Worked problems in binding the antitoxin VapB with a small helical protein

The target is antitoxin VapB from Marinobacterium, possibly one domain of it.
Target sequence: MNRIQTLPRTTAAIRYRQREQLTGGVVVLNKGIPTTWLPSMPPAKDWQEGIEAVDADGNEWSAQGGNEDGAEFWRQLNG
Starting binder sequence: MSAFARAINAFLLIHNHMAESGKSQEELEKITDEFQRKLKKTPPKDHARLARKLKNVATKMKKSGADGVALFEEVMAA

This is the structural model for those sequences.
Amino acid sequence: MNRIQTLPRTTAAIRYRQREQLTGGVVVLNKGIPTTWLPSMPPAKDWQEGIEAVDADGNEWSAQGGNEDGAEFWRQLNG
Amino acid sequence: MSAFARAINAFLLIHNHMAESGKSQEELEKITDEFQRKLKKTPPKDHARLARKLKNVATKMKKSGADGVALFEEVMAA
């Protein structure tokens, strides 16, 4: 059993940023897989519920409170 | 919602269905790489059309996974 505190989404996002030569903004992921990068955290309503984001500080977020046509808010996953 | 976001969200319907159907992490990464390449090659003016095609794929996948995968590959290859 691995008790390392490294977050898999954060690791995937770091690797994606290195591959794409990106700094700042947020990496958007689905089920831990990076799908795109954006220069700033988008409004949750632009994304379907359940999509994930990792910002430049390593904070992980999930789009919550809506449906497949748009979420209502970003919820921090480690809170 | 921008046409760019709509295209990504349409792809996410496909991604979620395949994940729920038990596809491996490797398969999910492969289709995501295909989508990313297609999106990079698709001019912004065509993002709305790409989104519509991908929503059709997702709908097809709900009825038949094999038919949905075939249509996905057709859309990516266009």
Structures and outcomes alike are computed, not measured: the effect of each sequence change is inferred from how well a structure prediction model rates the modelled interface.

1. Q: The running best is, for now, the starting design. His15, in the binder's first helix, hydrogen-bonds to the target's Asn30 and lies against Asn30 and Lys31. What does His15→Phe do?
A: Predicted binding is essentially unchanged, so the starting design stays the running best. Phe15 still rests against the target's Asn30 and Lys31 and adds Ile33, but the hydrogen bond is gone. A plausible reading is that the extra greasy contact offsets the lost polar one.

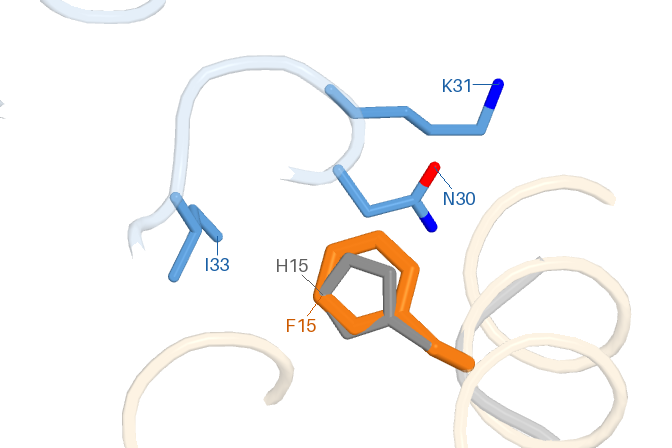
His15→Phe in close-up, with the old side chain gray, the new one orange, and the target's Asn30, Lys31 and Ile33 blue. Here and below, any dashes link polar atoms that lie close in one sampled model; the text goes by what most predictions agree on, which may be fewer bonds.

2. Q: Two substitutions are made together near the start of the binder: Met1→Ser + Ala5→Met. Met1 sits in a loop against the target's Asp46; Ala5, in helix 1, makes only slight contact with Asp46. What happens?
A: Predicted affinity rises by a large margin, and both substitutions are carried forward. Ser1 now hardly meets Asp46, while Met5 reaches both Asp46 and Trp47 of the target. Nearby, the binder's Phe11 gains contact with Thr35 and Leu12 with Trp47. A long, greasy side chain probably suits Trp47 better than a small alanine does, though this pair alone cannot divide the credit.

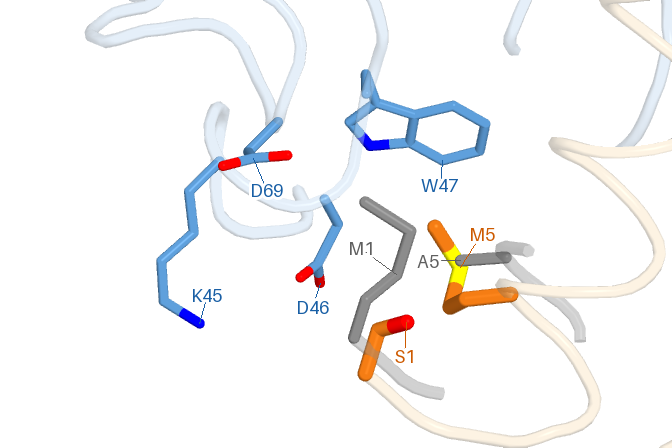
Met1→Ser + Ala5→Met in close-up, with the target's Lys45, Asp46, Trp47 and Asp69.

3. Q: The phenylalanine of step 1 returns, now with a partner: Ile14→Val + His15→Phe. Ile14 has no lasting contact with the target; His15 still hydrogen-bonds to Asn30 and touches Asn30 and Lys31. Does the new background change the answer?
A: This time there is a predicted loss, and the running best stands. Phe15 makes the same contacts as in step 1, with the target's Asn30, Lys31 and Ile33, and Val14 still touches nothing on the target. The contacts do not say whether the loss comes from the smaller Val14, from Phe15 in its new surroundings, or from both.

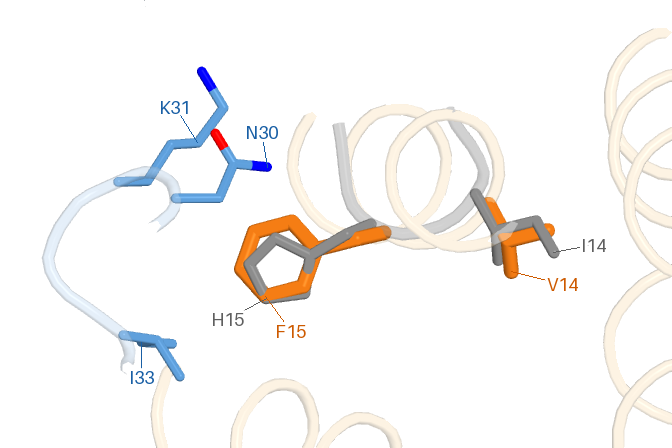
Ile14→Val + His15→Phe in close-up, with the target's Asn30, Lys31 and Ile33.

4. Q: Gln36, in helix 2, uses its side chain to hydrogen-bond to the target's Arg19 and to the backbone of Pro34 and Thr35. What follows from Gln36→Leu, a swap of similar size but without the polar group?
A: Predicted affinity falls steeply, and Gln36 is kept. The model no longer settles on a reliable placement, so no new contacts can be read. The likely reason is that a leucine side chain cannot form hydrogen bonds, leaving those polar partners on the target unsatisfied.

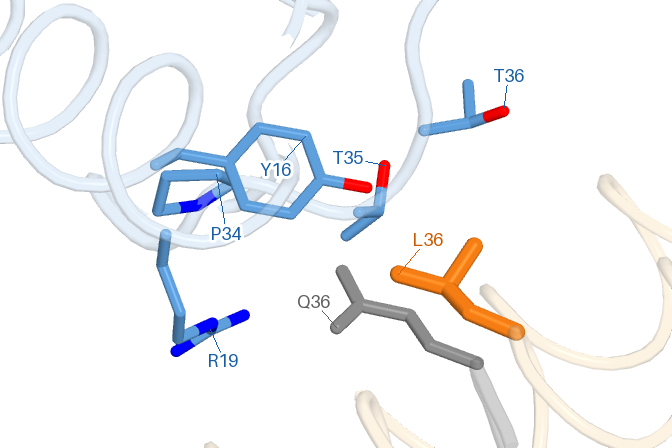
Gln36→Leu in close-up, with the target's Tyr16, Arg19, Pro34, Thr35 and Thr36.

5. Q: Glu29, also in helix 2, lies against the target's Ile33. Glu29→Asp keeps the negative charge but shortens the side chain by one carbon. How much does that carbon matter?
A: In the model, a great deal: predicted binding is far weaker and the running best does not change. The variant has no trustworthy pose, so its contacts are unknown. Since the charge is the same, the shorter reach is the natural suspect.

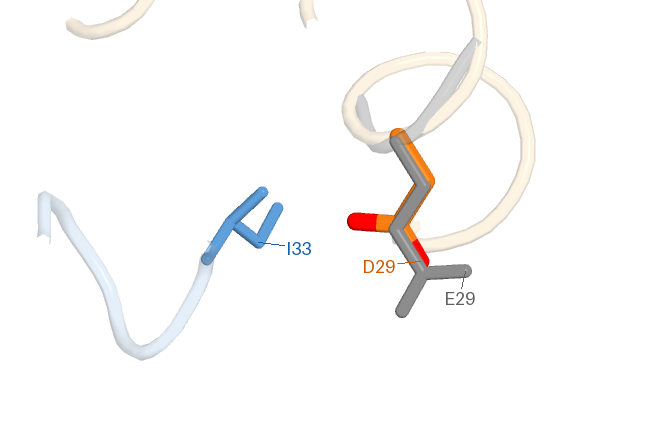
Glu29→Asp in close-up, with the variant laid onto the earlier design's pose and the target's Ile33 shown.

6. Q: Leu12, in helix 1, nestles among the target's Asn30, Thr35, Trp47 and Ile51, and Gln25, in helix 2, touches Ile33. What does Leu12→Arg + Gln25→Glu bring?
A: A predicted loss, so neither substitution is kept. Arg12 is far from idle: it hydrogen-bonds to the target's Asn30 and Gln48 and to the backbone of Glu49, and it lies along Asn30, Gln48, Gly50 and Ile51. It gives up Thr35 and Trp47, however, and Glu25 scarcely meets Ile33. Perhaps new polar contacts do not repay the greasy ones lost, but the two changes cannot be separated.

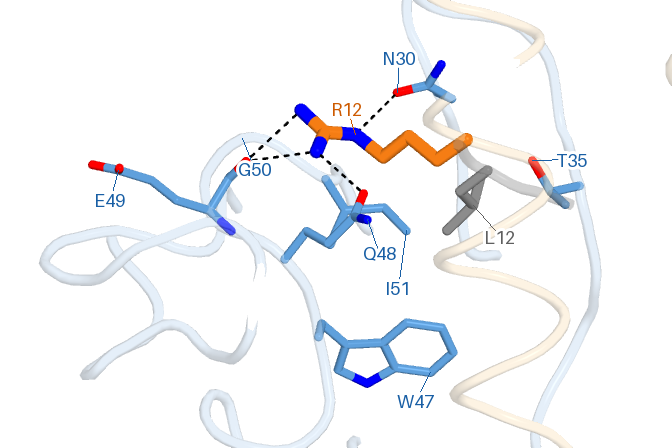
Leu12→Arg in close-up, with the target's Asn30, Thr35, Trp47, Gln48, Glu49, Gly50 and Ile51.

7. Q: Phe11, in helix 1, rests against the target's Thr35. Would a flexible greasy side chain serve as well, as in Phe11→Met?
A: No; predicted affinity drops sharply, and Phe11 remains. With no dependable pose for the variant, there are no new contacts to compare. Methionine is also greasy, so the flat, rigid ring of phenylalanine may be what counts here.

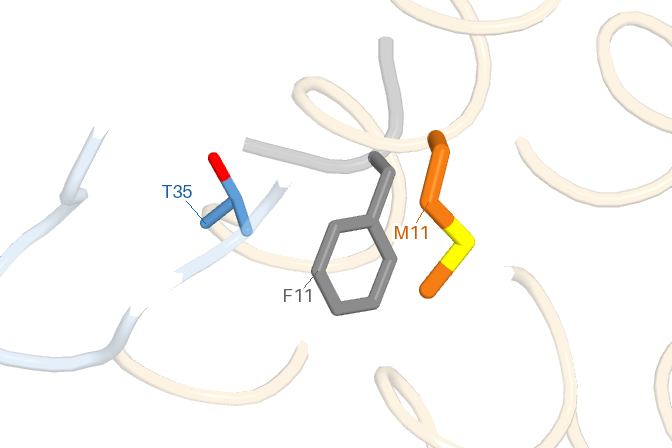
Phe11→Met in close-up, with the target's Thr35.

8. Q: Ala19, near the end of helix 1, touches the target's Lys31. What does the much larger side chain of Ala19→Tyr do?
A: Predicted binding barely moves, and the running best is retained. Tyr19 meets Lys31, just as alanine does. Elsewhere the binder's Gln36 gains a hydrogen bond and contact with Thr36, and Thr32 trades Ile33 for Thr35, while Phe11 loses Thr35 and Glu29 loses Ile33. These gains and losses may roughly cancel.

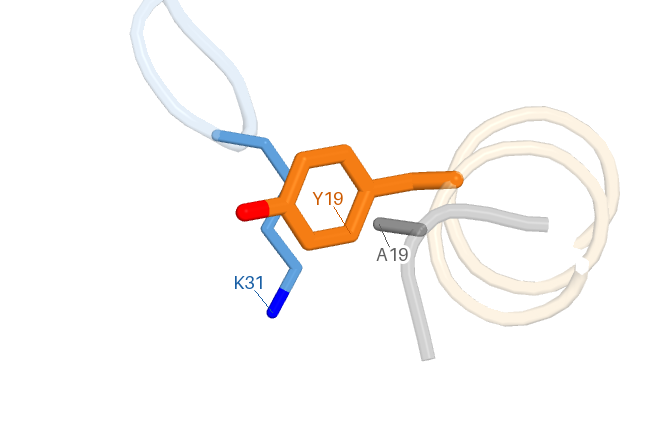
Ala19→Tyr in close-up, with the target's Lys31.

9. Q: Leu28, in helix 2, only grazes the target's Ile33. Leu28→Ile moves one branch of the side chain and keeps its size and greasiness. Is so small a change tolerated?
A: It is not: a large predicted loss follows, and Leu28 stays. The model gives no reliable pose for the variant. So slight a contact with Ile33 does not explain so large an effect; the shape of this side chain may matter within the binder itself.

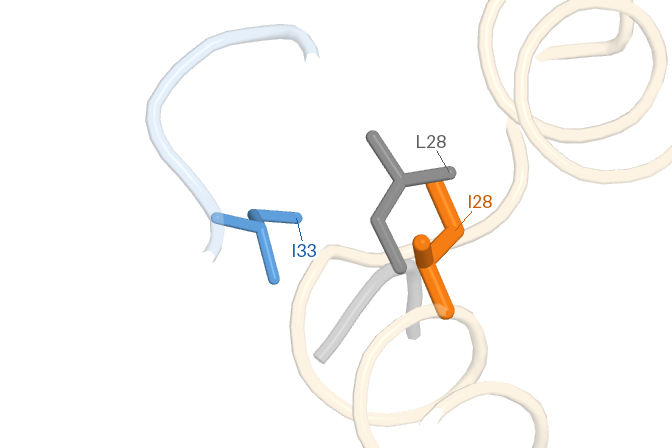
Leu28→Ile in close-up, with the target's Ile33.

10. Q: Ser21, at the end of helix 1, has no lasting contact with the target. What can Ser21→Arg change?
A: Predicted affinity rises, and Arg21 joins Ser1 and Met5 in the running best. Yet Arg21 has no lasting contact with the target either, so the contacts leave the gain unexplained.

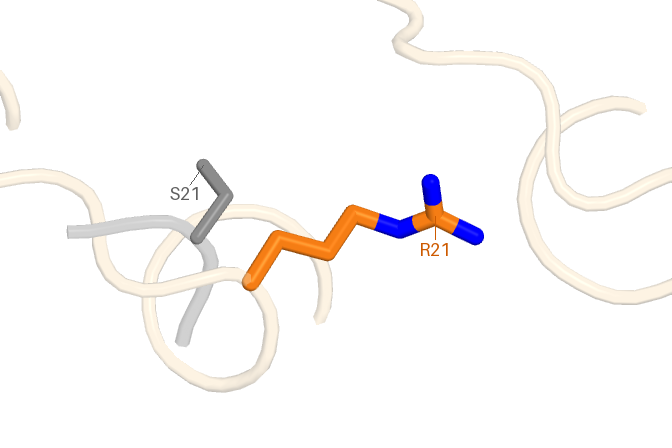
Ser21→Arg in close-up, where no target residue is near enough to be drawn.

11. Q: Met5 now lies against the target's Leu38 and Trp47, and Leu28 still grazes Ile33. Both become aromatic in Met5→Tyr + Leu28→Phe. What is the result?
A: Predicted binding is greatly reduced, and both substitutions are dropped. Tyr5 touches more of the target than methionine did, namely Leu38, Pro42, Pro43, Asp46 and Trp47, and the binder's Arg6 forms a salt bridge with Asp46. But the whole binder shifts: Asn9 loses its hydrogen bond to the backbone of Asp46, Phe11 loses Thr35, and His15 no longer rests on Asn30. The bulkier side chains may force that shift, though which one is to blame stays open.

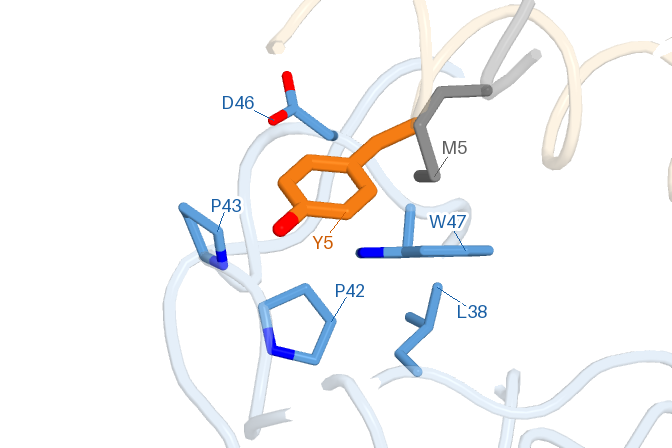
Met5→Tyr in close-up, with the target's Leu38, Pro42, Pro43, Asp46 and Trp47.

12. Q: The side chain of Asn9, in helix 1, hydrogen-bonds to the backbone of the target's Asp46. Asn9→Gln keeps the same amide group on a longer arm. Does the extra length help or hurt?
A: It brings a predicted gain, and Gln9 is carried forward. The hydrogen bond to the backbone of Asp46 is still there, and no other contact changes. The longer arm may simply suit this bond better, but the contacts alone do not show why.

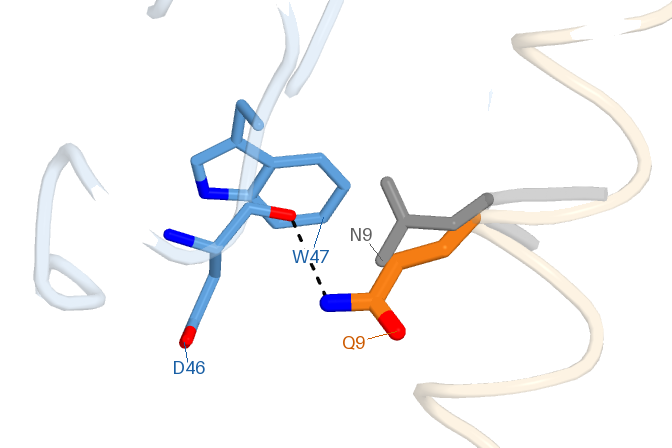
Asn9→Gln in close-up, with the target's Asp46 and Trp47.

13. Q: Ile8, in helix 1, sits against the target's Thr36 and Trp47, while Gln36 holds its hydrogen bonds to Arg19 and to the backbone of Pro34 and Thr35. What does Ile8→His + Gln36→Phe do?
A: Predicted affinity falls heavily, leaving the running best in place. The model has no confident placement for this variant. Phenylalanine, like the leucine of step 4, cannot replace the hydrogen bonds of Gln36, which probably accounts for part of the loss; the share due to His8 is unknown.

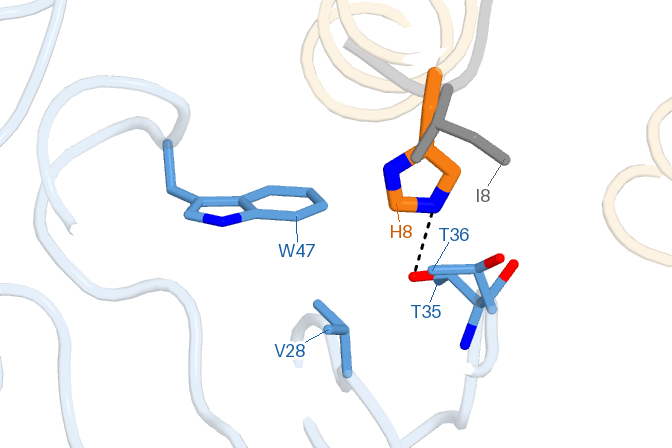
Ile8→His in close-up, with the target's Val28, Thr35, Thr36 and Trp47.

14. Q: Leu28→Phe is now tried on its own. Leu28 makes slight contact with the target's Lys31 and Ile33. Does a larger, aromatic side chain do better here?
A: Predicted binding is much reduced, and leucine is kept again. Phe28 does sit more firmly against Ile33, and the binder's Asp33 gains a salt bridge with Arg19. Meanwhile Leu12 loses Asn30, Leu13 loses Gln48 and His15 loses Lys31. The ring may be too bulky for this spot, disturbing helix 1 for the sake of one better contact.

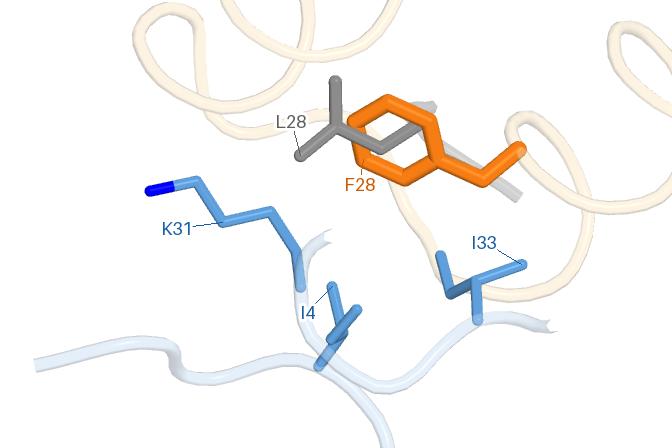
Leu28→Phe in close-up, with the target's Ile4, Lys31 and Ile33.

15. Q: Gln9 hydrogen-bonds to the backbone of the target's Asp46, and Leu13, also in helix 1, lies against Gln48. Both are trimmed in Gln9→Ala + Leu13→Val. How does the design fare?
A: There is a predicted loss, and both originals stay. Ala9 touches Trp47 but has no side chain able to hydrogen-bond to Asp46, and Val13 hardly reaches Gln48. The binder's Asn16 also loses its hydrogen bond to Asn30. Smaller side chains probably give up useful reach, in proportions this pair cannot reveal.

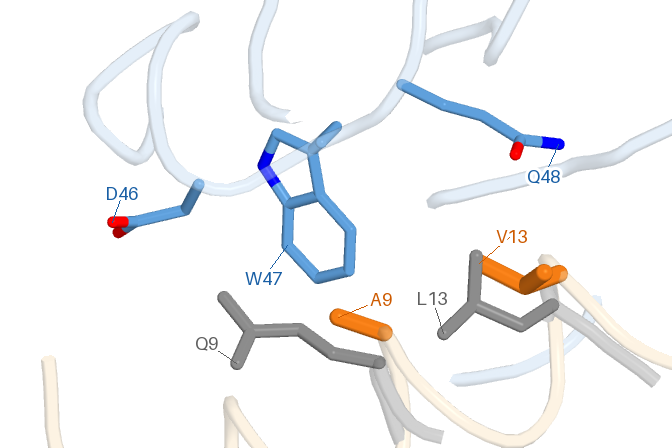
Gln9→Ala + Leu13→Val in close-up, with the target's Asp46, Trp47 and Gln48.

16. Q: Met5 lies against the target's Leu38 and Trp47. What does Met5→Ser, a single substitution, reveal about this position?
A: Predicted affinity falls by a wide margin, and Met5 is kept. Ser5 has no lasting contact with the target. A short, polar side chain cannot cover greasy Leu38 and Trp47, which is the likely cause. The result also fits the idea that Met5 contributed to the gain in step 2.

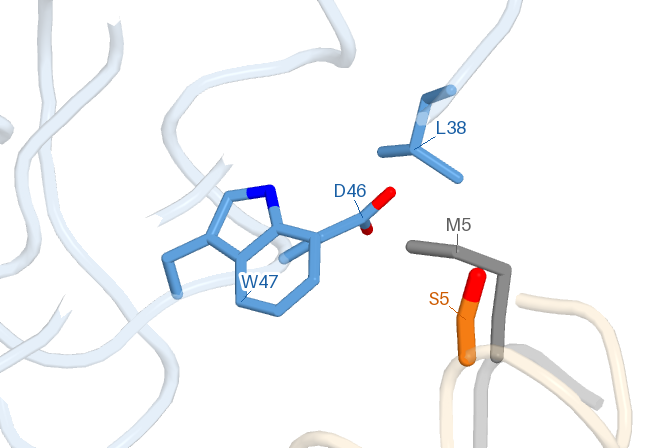
Met5→Ser in close-up, with the target's Leu38, Asp46 and Trp47.

17. Q: His15 and Asn16 are neighbors in helix 1, and both hydrogen-bond to the target's Asn30; His15 also touches Lys31. What does His15→Leu + Asn16→Gln do to this polar pair?
A: The predicted loss is large, and the running best holds. Leu15 still rests against Asn30 but cannot hydrogen-bond to it, and Gln16 makes only glancing contact with Asn30, Lys31 and Gln48. Losing both hydrogen bonds to Asn30 at once is a reasonable explanation, without telling which matters more.

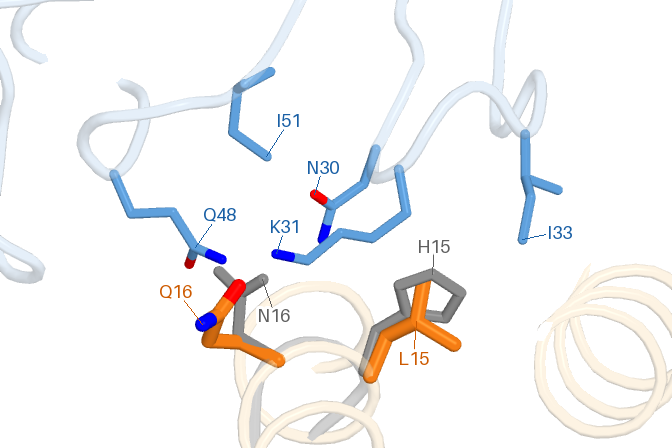
His15→Leu + Asn16→Gln in close-up, with the target's Asn30, Lys31, Ile33, Gln48 and Ile51.

18. Q: Ile8 touches the target's Thr36 and Trp47, and Asn16 hydrogen-bonds to Asn30. What comes of Ile8→Leu + Asn16→Gly?
A: Predicted binding is far poorer, and neither substitution is adopted. Leu8 keeps Thr36 and Trp47 and even adds Leu38, but Gly16, with no side chain, loses the hydrogen bond to Asn30. In helix 2, Gln25 loses its bond to the backbone of Lys31, and Gln36 its bonds to Arg19 and the backbone of Pro34. The loss of polar contacts is the likelier cause, though Leu8 cannot be cleared.

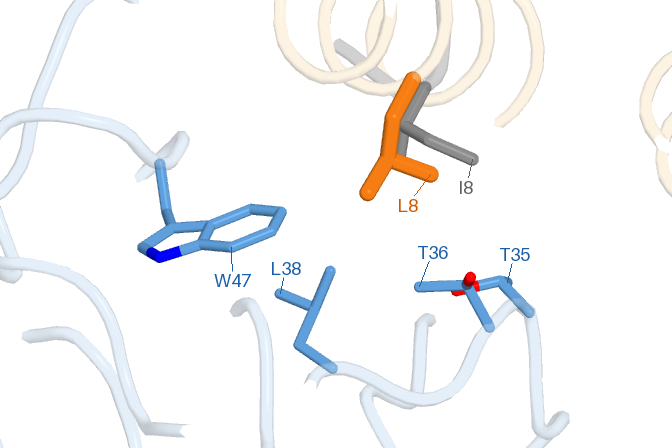
Ile8→Leu in close-up, with the target's Thr35, Thr36, Leu38 and Trp47.

The overall best is the design reached at step 12: the starting binder with Met1→Ser, Ala5→Met, Ser21→Arg and Asn9→Gln. Its predicted binding is far better than that of the start.
Final binder sequence: SSAFMRAIQAFLLIHNHMAERGKSQEELEKITDEFQRKLKKTPPKDHARLARKLKNVATKMKKSGADGVALFEEVMAA

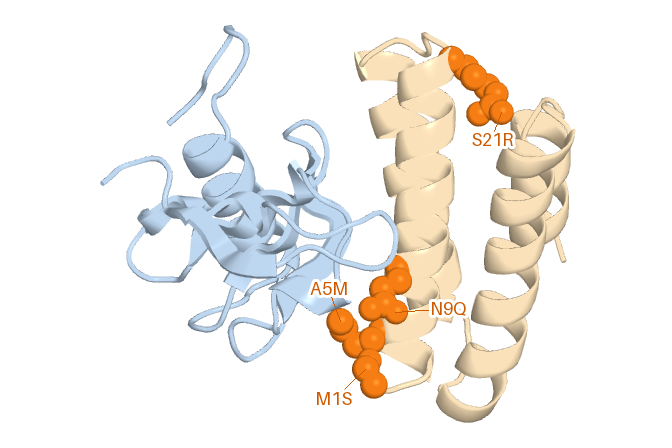
The whole final complex, with the target pale blue, the binder pale orange, and the side chains that differ from the start as orange spheres.

What does this target want from a binder? The predictions favor a first helix that presents greasy side chains to the target's Thr35, Thr36, Leu38, Trp47 and Ile51. Position 5 wants a long, greasy side chain: methionine is favored, and serine alone is costly. Position 11 favors phenylalanine over methionine. Leucine at 12 and isoleucine at 8 look worth keeping, but their replacements were tested only in pairs.

The same helix needs polar groups at its edges. At position 9, glutamine is favored over asparagine for reaching the backbone of Asp46. At 15 and 16, histidine and asparagine bond to Asn30; phenylalanine at 15 was neutral by itself in the starting design, while every change at 16 came with another and accompanied a large loss.

On the second helix, position 36 needs a side chain that can hydrogen-bond to Arg19 and the backbone of Pro34 and Thr35, so greasy replacements are best avoided. Position 29 favors glutamate over the shorter aspartate beside Ile33. Position 28 favors leucine over both isoleucine and phenylalanine, for reasons the contacts do not settle. Lys40 and Lys62 form salt bridges with Glu20 and Glu68 and were never varied.

Position 19 accepts alanine or tyrosine about equally, and arginine at 21 helps without touching the target. More contacts did not always mean stronger predicted binding: Tyr5 and Phe28 both gained some in variants that fared much worse. The predictions favor keeping the binder's overall placement intact over enlarging any single contact.